Client: The target is an EthD family reductase: MIKITFCLTRLPHLSREAFQTYWRETHAPLVAARAELLKIRRYVQSHTLPDEAFAGLAASRAGPPAYDGVAELWWDRIEDLGSDDPAARRAGLELLEDERNFIDLAKSPIFLVEEHEIVRR

The starting nanobody is: QVQLVESGGALVQPGGSLRLSCAASGFLVKYALIRWYRQAPGKEREWVAGISPRDGYTSYEDSVEGRFTISRDDARNTVYLQMNSLKPEDTAVYYCAATTLLFWGGAKTYWGQGTQVTVSS

Modelled complex:
């Protein structure tokens, strides 16, 4: 299993609520419709709560501002990400183009991870 | 300036063995998606084997599984294809490729120049 983690910063003109609504109601169906073609095994959206909900937690670490959400996507193998199939390439381009409607891409880190489960209860 | 240089192609008899090398510069093979492809005369280029970044998970096309082994030497920044029990149908130019992910399901692939493998009596 290989995973993409995508830490999302909204476009400057959007509220967090507007960003998260577009993400869940407009963008998510576009990803779901292309999931089989793109070989996505699992797709999870983590929507950042209002800052007031975790202000003490955040302040205790004096860290940078929270992202507006985190997308996580899973594949069986890293090879599944690099397809020569024209339909898969077109699907991926369509998703990237839709990201530009609500994500400040330059401020939104995207990276590959391998999961290590340390605790399961 | 990504560069890939294949070597080790030769004329061998059926049942013989050969080891191909792919020396990389401009990036670290440990953190790249590396694949071997081959192209027989009059045929399209086909995937042969791949090795994933870091964990080194390997995968093979069905007709070579059990006979070919892809491996990686991080210290030499080189990927190998060990080919055993060679058959005339393995005759092809062998290419190593490194793939950069651009978007969902899409990639830019850098290719080496290829190395000729000929299996005949």
């Amino acid at each position: 299993m290989i995973k993409i983690t995508f830490c999302l910063t909204r476009l400057p003109h959007l509220s967090r609520e507007a960003f998260q609504t577009y993400w869940r109601e407009t963008h998510a169906p576009l990803v779901a419709a292309r999931a089989e073609l793109l070989k996505i095994r699992r797709y999870v959206q983590s929507h950042t709560l209002p800052d007031e909900a975790f202000a003490g937690l955040a302040a205790s670490r004096a860290g940078p501002p929270a992202y507006d959400g985190v997308a996580e996507l899973w594949w069986d193998r890293i090879e599944d990400l690099g397809s020569d199939d024209p339909a898969a390439r077109r699907a991926g381009l369509e998703l990237l183009e839709d990201e530009r409607n609500f994500i400040d891409l330059a401020k939104s880190p995207i990276f590959l991870v391998e999961e290590h489960e340390i605790v399961r209860r | 300036q990504v560069q890939l240089v294949e070597s080790g192609g030769a004329l061998v008899q059926p049942g013989g063995s050969l080891r191909l090398s792919c020396a990389a510069s401009g990036f670290l093979v440990k953190y790249a998606l590396i694949r071997w492809y081959r192209q027989a005369p009059g045929k399209e280029r086909e995937w042969v084997a791949g090795i994933s970044p870091r964990d080194g998970y390997t995968s093979y096309e069905d007709s070579v599984e059990g006979r070919f082994t892809i491996s990686r030497d991080d210290a030499r920044n080189t990927v190998y294809l060990q080919m055993n029990s060679l058959k005339p149908e393995d005759t092809a130019v062998y290419y190593c490729a490194a793939t950069t992910l651009l978007f969902w399901g899409g990639a830019k692939t850098y290719w080496g120049q290829g190395t000729q493998v000929t299996v005949s009596s």

Consultant: All structures and shifts in binding discussed here are computed, not measured.

Client: Is it correct to say that F103L, in the binder's CDR3, outperforms the starting design?

Consultant: The start has no reliable pose, so F103's contacts are unknown. And no, the variant is predicted to underperform. Its placement is also uncertain, leaving the drop unexplained. F103 stays.

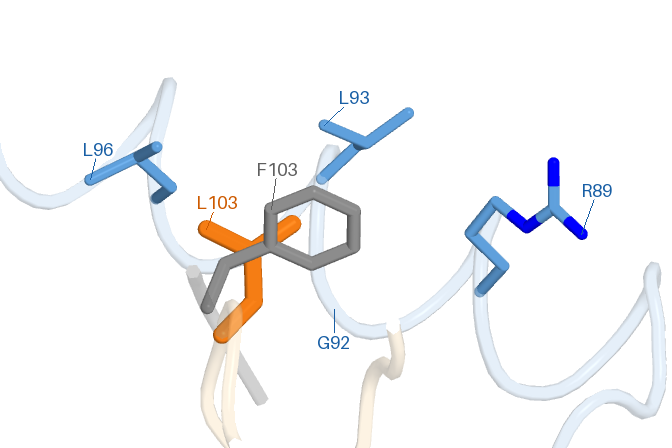
F103L near target R89, G92, L93 and L96, with the old side chain gray, the new one orange and target residues blue. Only one of the repeated predictions is pictured each time, with dashes for its possible hydrogen bonds; the text counts only contacts that most of the models share.

Client: Does G105F, at another CDR3 position with unknown contacts, damage binding?

Consultant: It does; predicted binding suffers. There is still no trustworthy structure to say why, and the starting design stands.

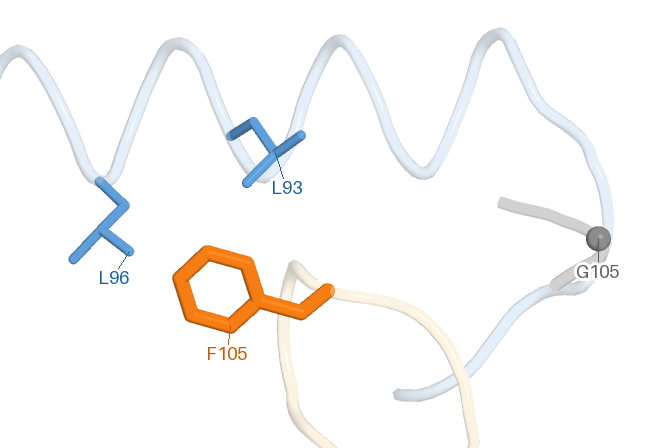
G105F near target L93 and L96, with the old binder laid onto the new pose.

Client: L101, also in CDR3, has no defined contacts either. Is L101F a weaker or stronger partner?

Consultant: Far stronger, the prediction suggests. A credible pose emerges, with F101 against target I78, E79 and L81. The broad ring probably anchors the loop on this largely hydrophobic patch. This becomes the best design so far.

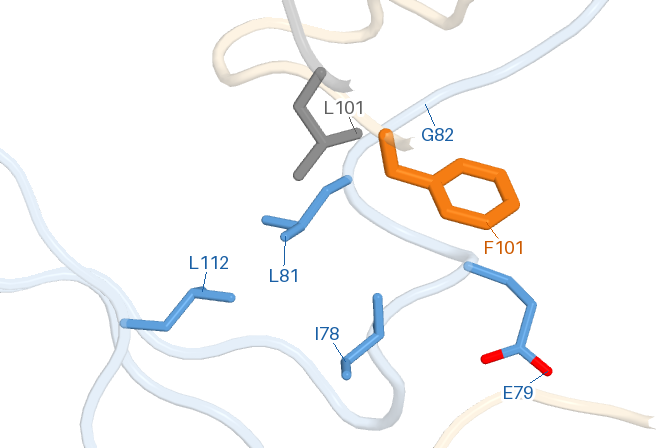
L101F beside target I78, E79, L81 and G82.

Client: In CDR2, R54 touches target I2 and I78 and forms a salt bridge with E114. Does R54S outperform the best design so far?

Consultant: No, predicted performance is on par. Serine instead meets target R77 and hydrogen-bonds to E79, so one polar contact may compensate for another. R54 is retained.

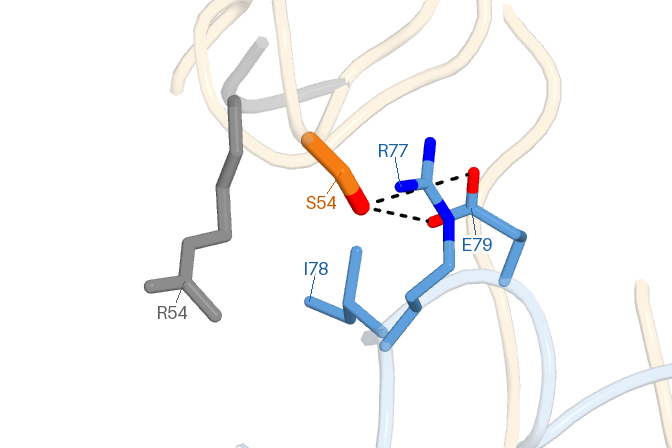
R54S near target R77, I78 and E79, with the old binder superimposed on the new pose.

Client: Does replacing that salt-bridging arginine with a ring, R54F, hurt binding?

Consultant: It does; modelled binding declines. Phenylalanine keeps target I2 and I78 but loses E114, and binder Y31 comes off target I78. Unlike serine, it offers no substitute polar bond, which may be the difference. Arginine stays.

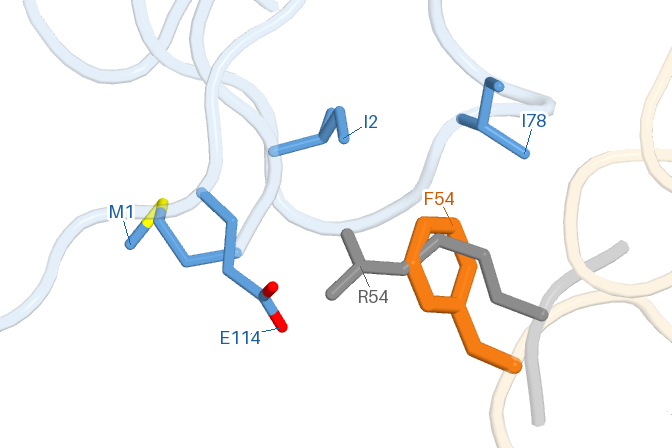
R54F among target M1, I2, I78 and E114.

Client: Binder F101 rests on target I78, E79 and L81. Does F101H make a weaker or stronger partner?

Consultant: Much weaker, by prediction, and the pose becomes unreliable. With leucine also falling short, this patch seems to need a side chain both aromatic and hydrophobic. F101 is kept.

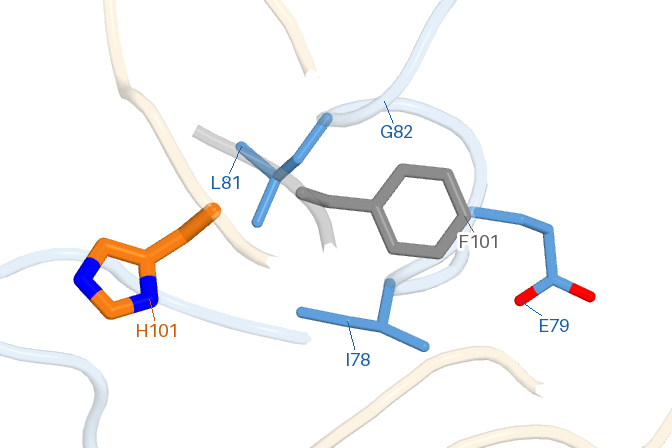
F101H beside target I78, E79, L81 and G82.

Client: In CDR3, W104 contacts target V31, L38, I40, L73, G92, L95 and L96, and hydrogen-bonds to E99. Is it fair to say W104T binds better?

Consultant: No, it is predicted to underperform badly, with no dependable pose. Threonine is presumably too small to fill this hydrophobic pocket or reach target E99. W104 remains.

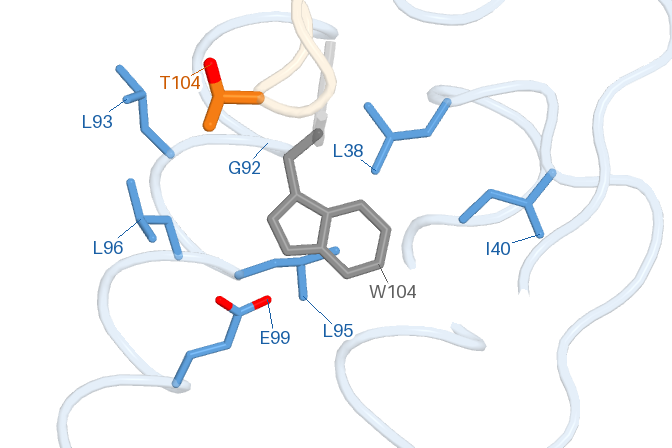
W104T among target L38, I40, G92, L95, L96 and E99.

Client: In CDR1, Y31 leans on target I78. Assess whether Y31F damages binding.

Consultant: It doesn't; predicted binding is stable. The ring still meets target I78, suggesting the hydroxyl contributes little. With nothing gained, Y31 stays.

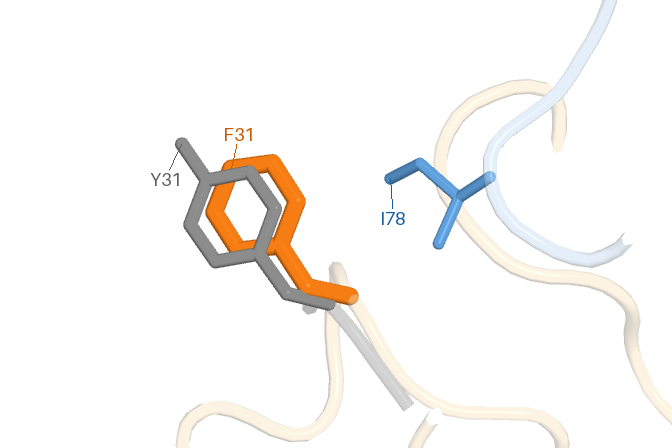
Y31F next to target I78.

Client: P53 in CDR2 sits against target I78 and E79. Is P53S weaker or stronger?

Consultant: Weaker, it appears from the model. Serine keeps target I78 and hydrogen-bonds to E79 through both backbone and side chain, but binder D55 loses its salt bridge to target R77. Proline's rigidity may matter more than the added bonds, and P53 is retained.

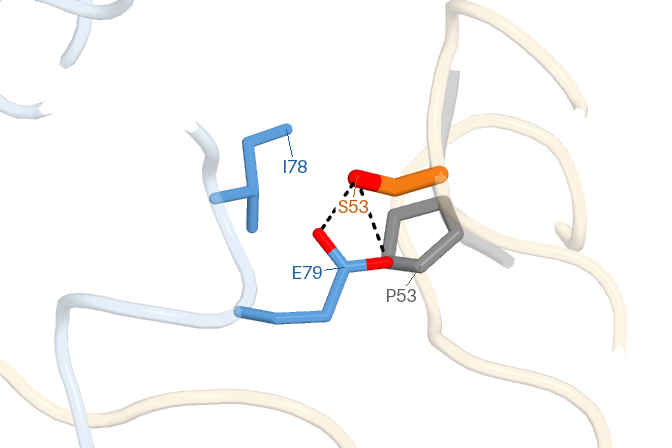
P53S beside target I78 and E79.

Client: At that same contact with target I78 and E79, does P53F outperform proline?

Consultant: No, it is predicted to fall far behind and cannot be placed reliably. Like serine, phenylalanine gives up proline's backbone constraint, and its bulk may also crowd the site. Proline stays.

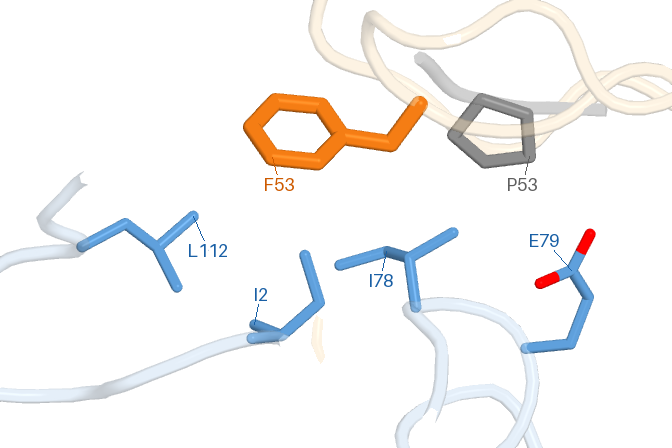
P53F near target I2, I78, E79 and L112.

Client: In the best design so far, F103 lies on target strand residues I4, F6, L73, W75 and I110. Does F103N impair binding?

Consultant: It does; computed binding suffers severely, and no convincing pose remains. A small polar amide is probably a poor match for that hydrophobic surface. F103 is kept.

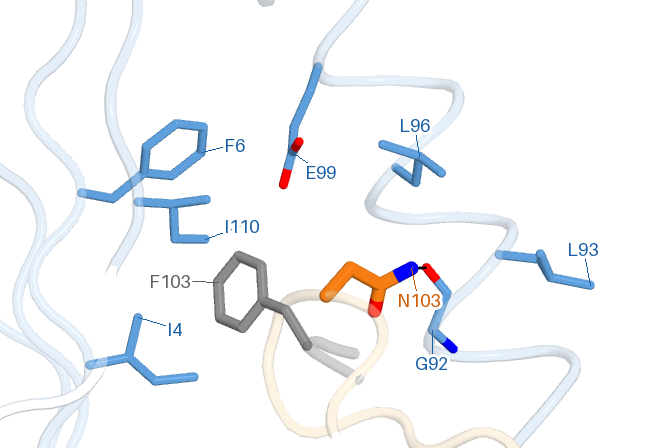
F103N with target I4, F6, L96, E99 and I110.

Client: Binder W104 fills its hydrophobic pocket and bonds to target E99. Is W104Y a weaker or stronger partner?

Consultant: Weaker, according to the prediction. Tyrosine touches target L73, W75 and L95, but misses much of the pocket and the E99 bond, while binder F103 loses target F6. A single ring seems to replace tryptophan better than threonine does, but only partly. W104 stays.

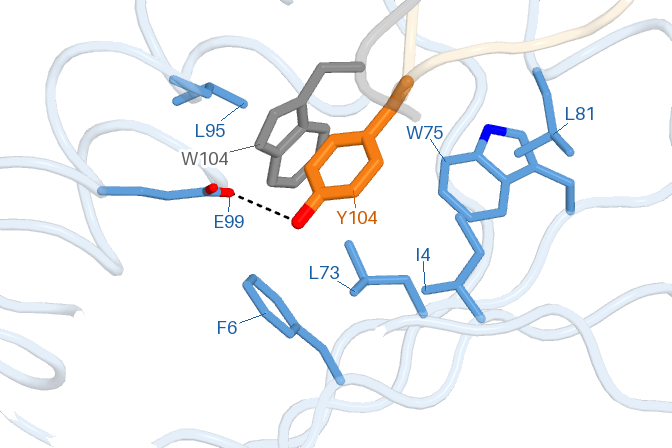
W104Y among target L73, W75, L95 and E99.

Client: Binder G105 makes backbone-to-backbone hydrogen bonds with target L81 and S83. Is it correct that G105N outperforms the best design so far?

Consultant: Correct; it is predicted to bind better, and G105N is carried forward with L101F. The N105 backbone bonds to target R89, while binder F103 takes over the backbone bond with target L81. Binder F103 and W104 lose target F6 and V31, respectively. Since the new bonds use the binder's backbone, asparagine probably helps by reshaping the loop.

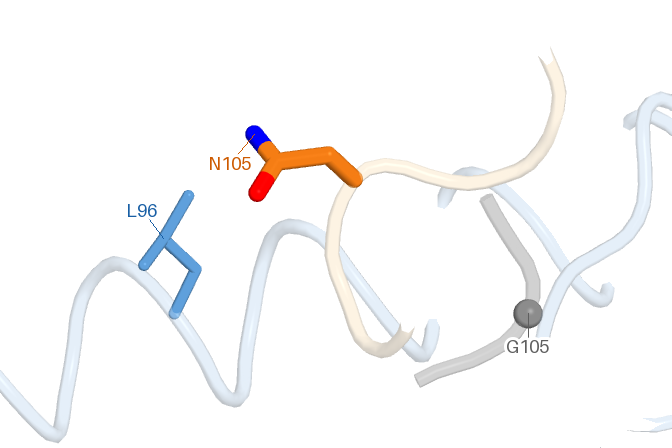
G105N near target L96, with the old binder overlaid on the new pose.

Client: Next along CDR3, G106 only grazes target G82, S83 and R89. Does G106F harm binding?

Consultant: It does; predicted binding drops sharply. The ring reaches target G92, L93 and L96, and binder F103, W104 and N105 pick up target F6, V31 and L38, respectively. Yet the backbone bonds to target L81 and R89 vanish. Extra packing apparently cannot replace the loop shape glycine allows, so G106 stays.

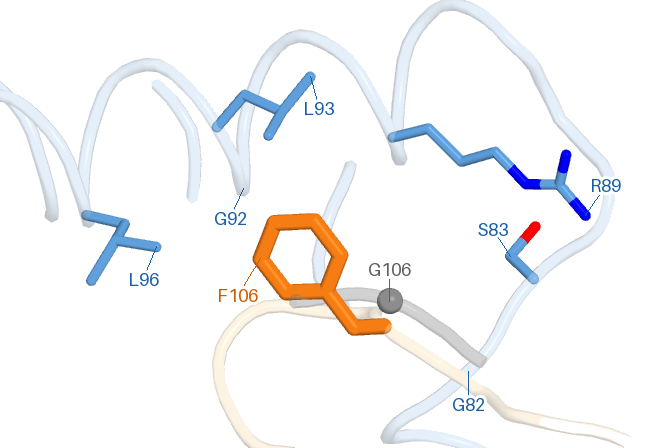
G106F among target G82, S83, R89, G92, L93 and L96.

Client: A107 in CDR3 touches target S83. Does A107N give a weaker or stronger partner?

Consultant: A weaker one, as modelled. Asparagine adds contact with target G82 and a hydrogen bond to the S83 backbone. However, binder W104 loses target I40 and E99 while regaining V31, and binder N105 loses its bond to target R89. The local gain seems to displace more valuable neighbours. A107 remains.

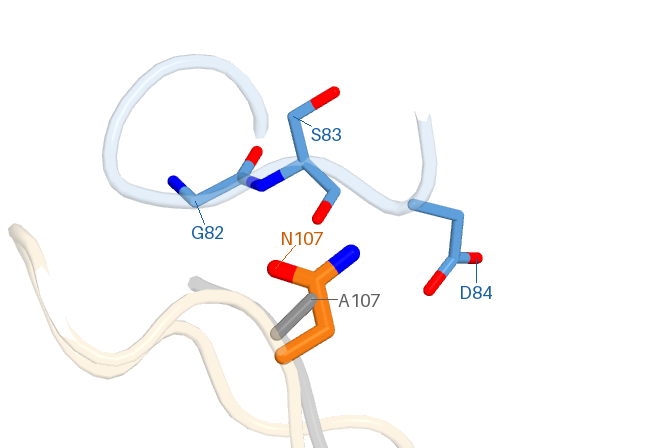
A107N beside target G82, S83 and D84.

Client: Binder N105 bonds through its backbone to target R89. Does N105W outperform it?

Consultant: No, it is expected to underperform by a wide margin. Tryptophan merely brushes target R89 and L93, the bond is gone, binder F103 and W104 both lose target L73, and W104 also loses target I40. Phenylalanine here set back the starting design too, so large rings may prevent the loop from seating. N105 is kept.

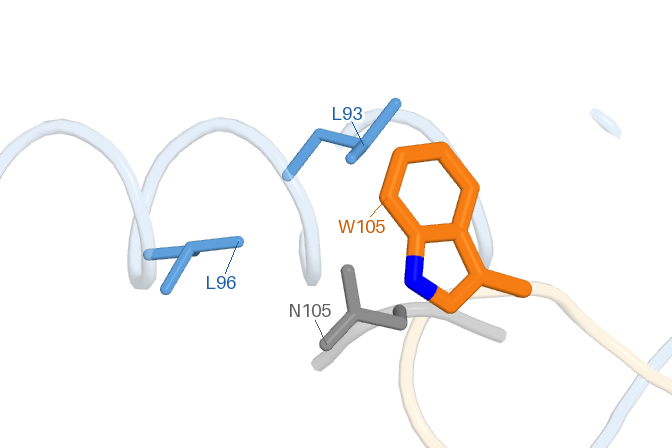
N105W near target L93 and L96.

Client: Binder F103 now contacts target I4, L73, W75 and I110, with a backbone bond to L81. Assess whether F103W damages binding.

Consultant: It does; modelled binding suffers greatly. Tryptophan keeps all those contacts, but binder W104 loses target I40 and L73. The larger ring probably pushes its neighbour partly out of the pocket. F103 stays.

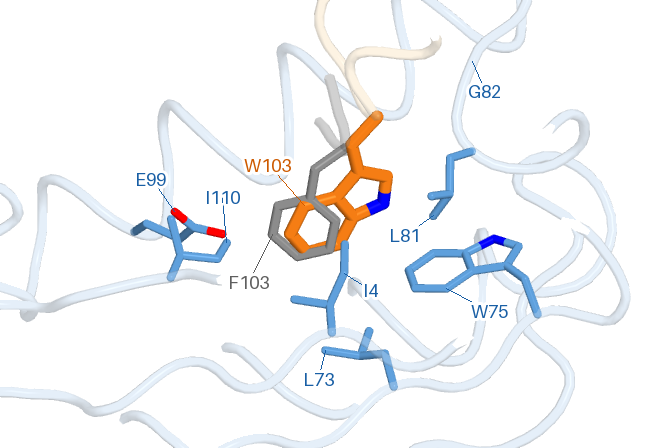
F103W among target I4, L73, W75, L81 and I110.

Client: With N105 in place and F103 on those same target strands, is F103N weaker or stronger?

Consultant: Far weaker in the prediction, again without a credible pose. The revised loop apparently depends on that hydrophobic ring too, so the change is dropped.

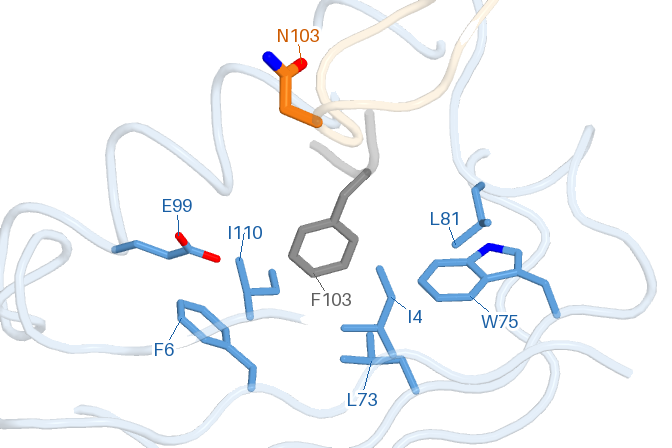
F103N near target I4, L73, W75 and I110, with the variant laid onto the earlier design's pose.

Client: Which design is best overall?

Consultant: L101F+G105N, which is predicted to bind far better than the start, with moderate confidence in its interface: QVQLVESGGALVQPGGSLRLSCAASGFLVKYALIRWYRQAPGKEREWVAGISPRDGYTSYEDSVEGRFTISRDDARNTVYLQMNSLKPEDTAVYYCAATTFLFWNGAKTYWGQGTQVTVSS

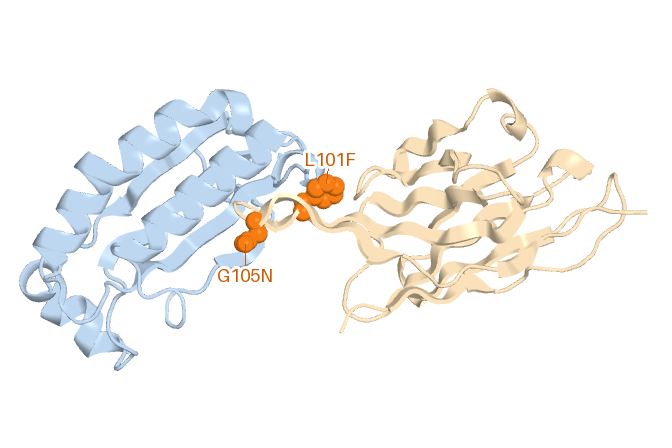
The whole final complex, with the target pale blue, the binder pale orange and side chains that differ from the start as orange spheres.

Client: What does this target want from a binder?

Consultant: The predictions favor an interface carried by closely fitted CDR3 aromatics: F101 on target I78 and L81, F103 on the hydrophobic strands, and W104 in the pocket with a hydrogen bond to target E99. After them, they favor compact N105, G106 and A107, which seem to preserve backbone bonds to target L81 and R89.

In CDR2, they favor proline at 53 and a polar residue, arginine or serine, at 54. In CDR1, tyrosine and phenylalanine serve about equally at 31. They argue against shrinking the aromatic anchors or making them polar, enlarging 103, putting large rings at 53, 54, 105 or 106, and adding contacts at the expense of W104's fit or the loop's backbone bonds.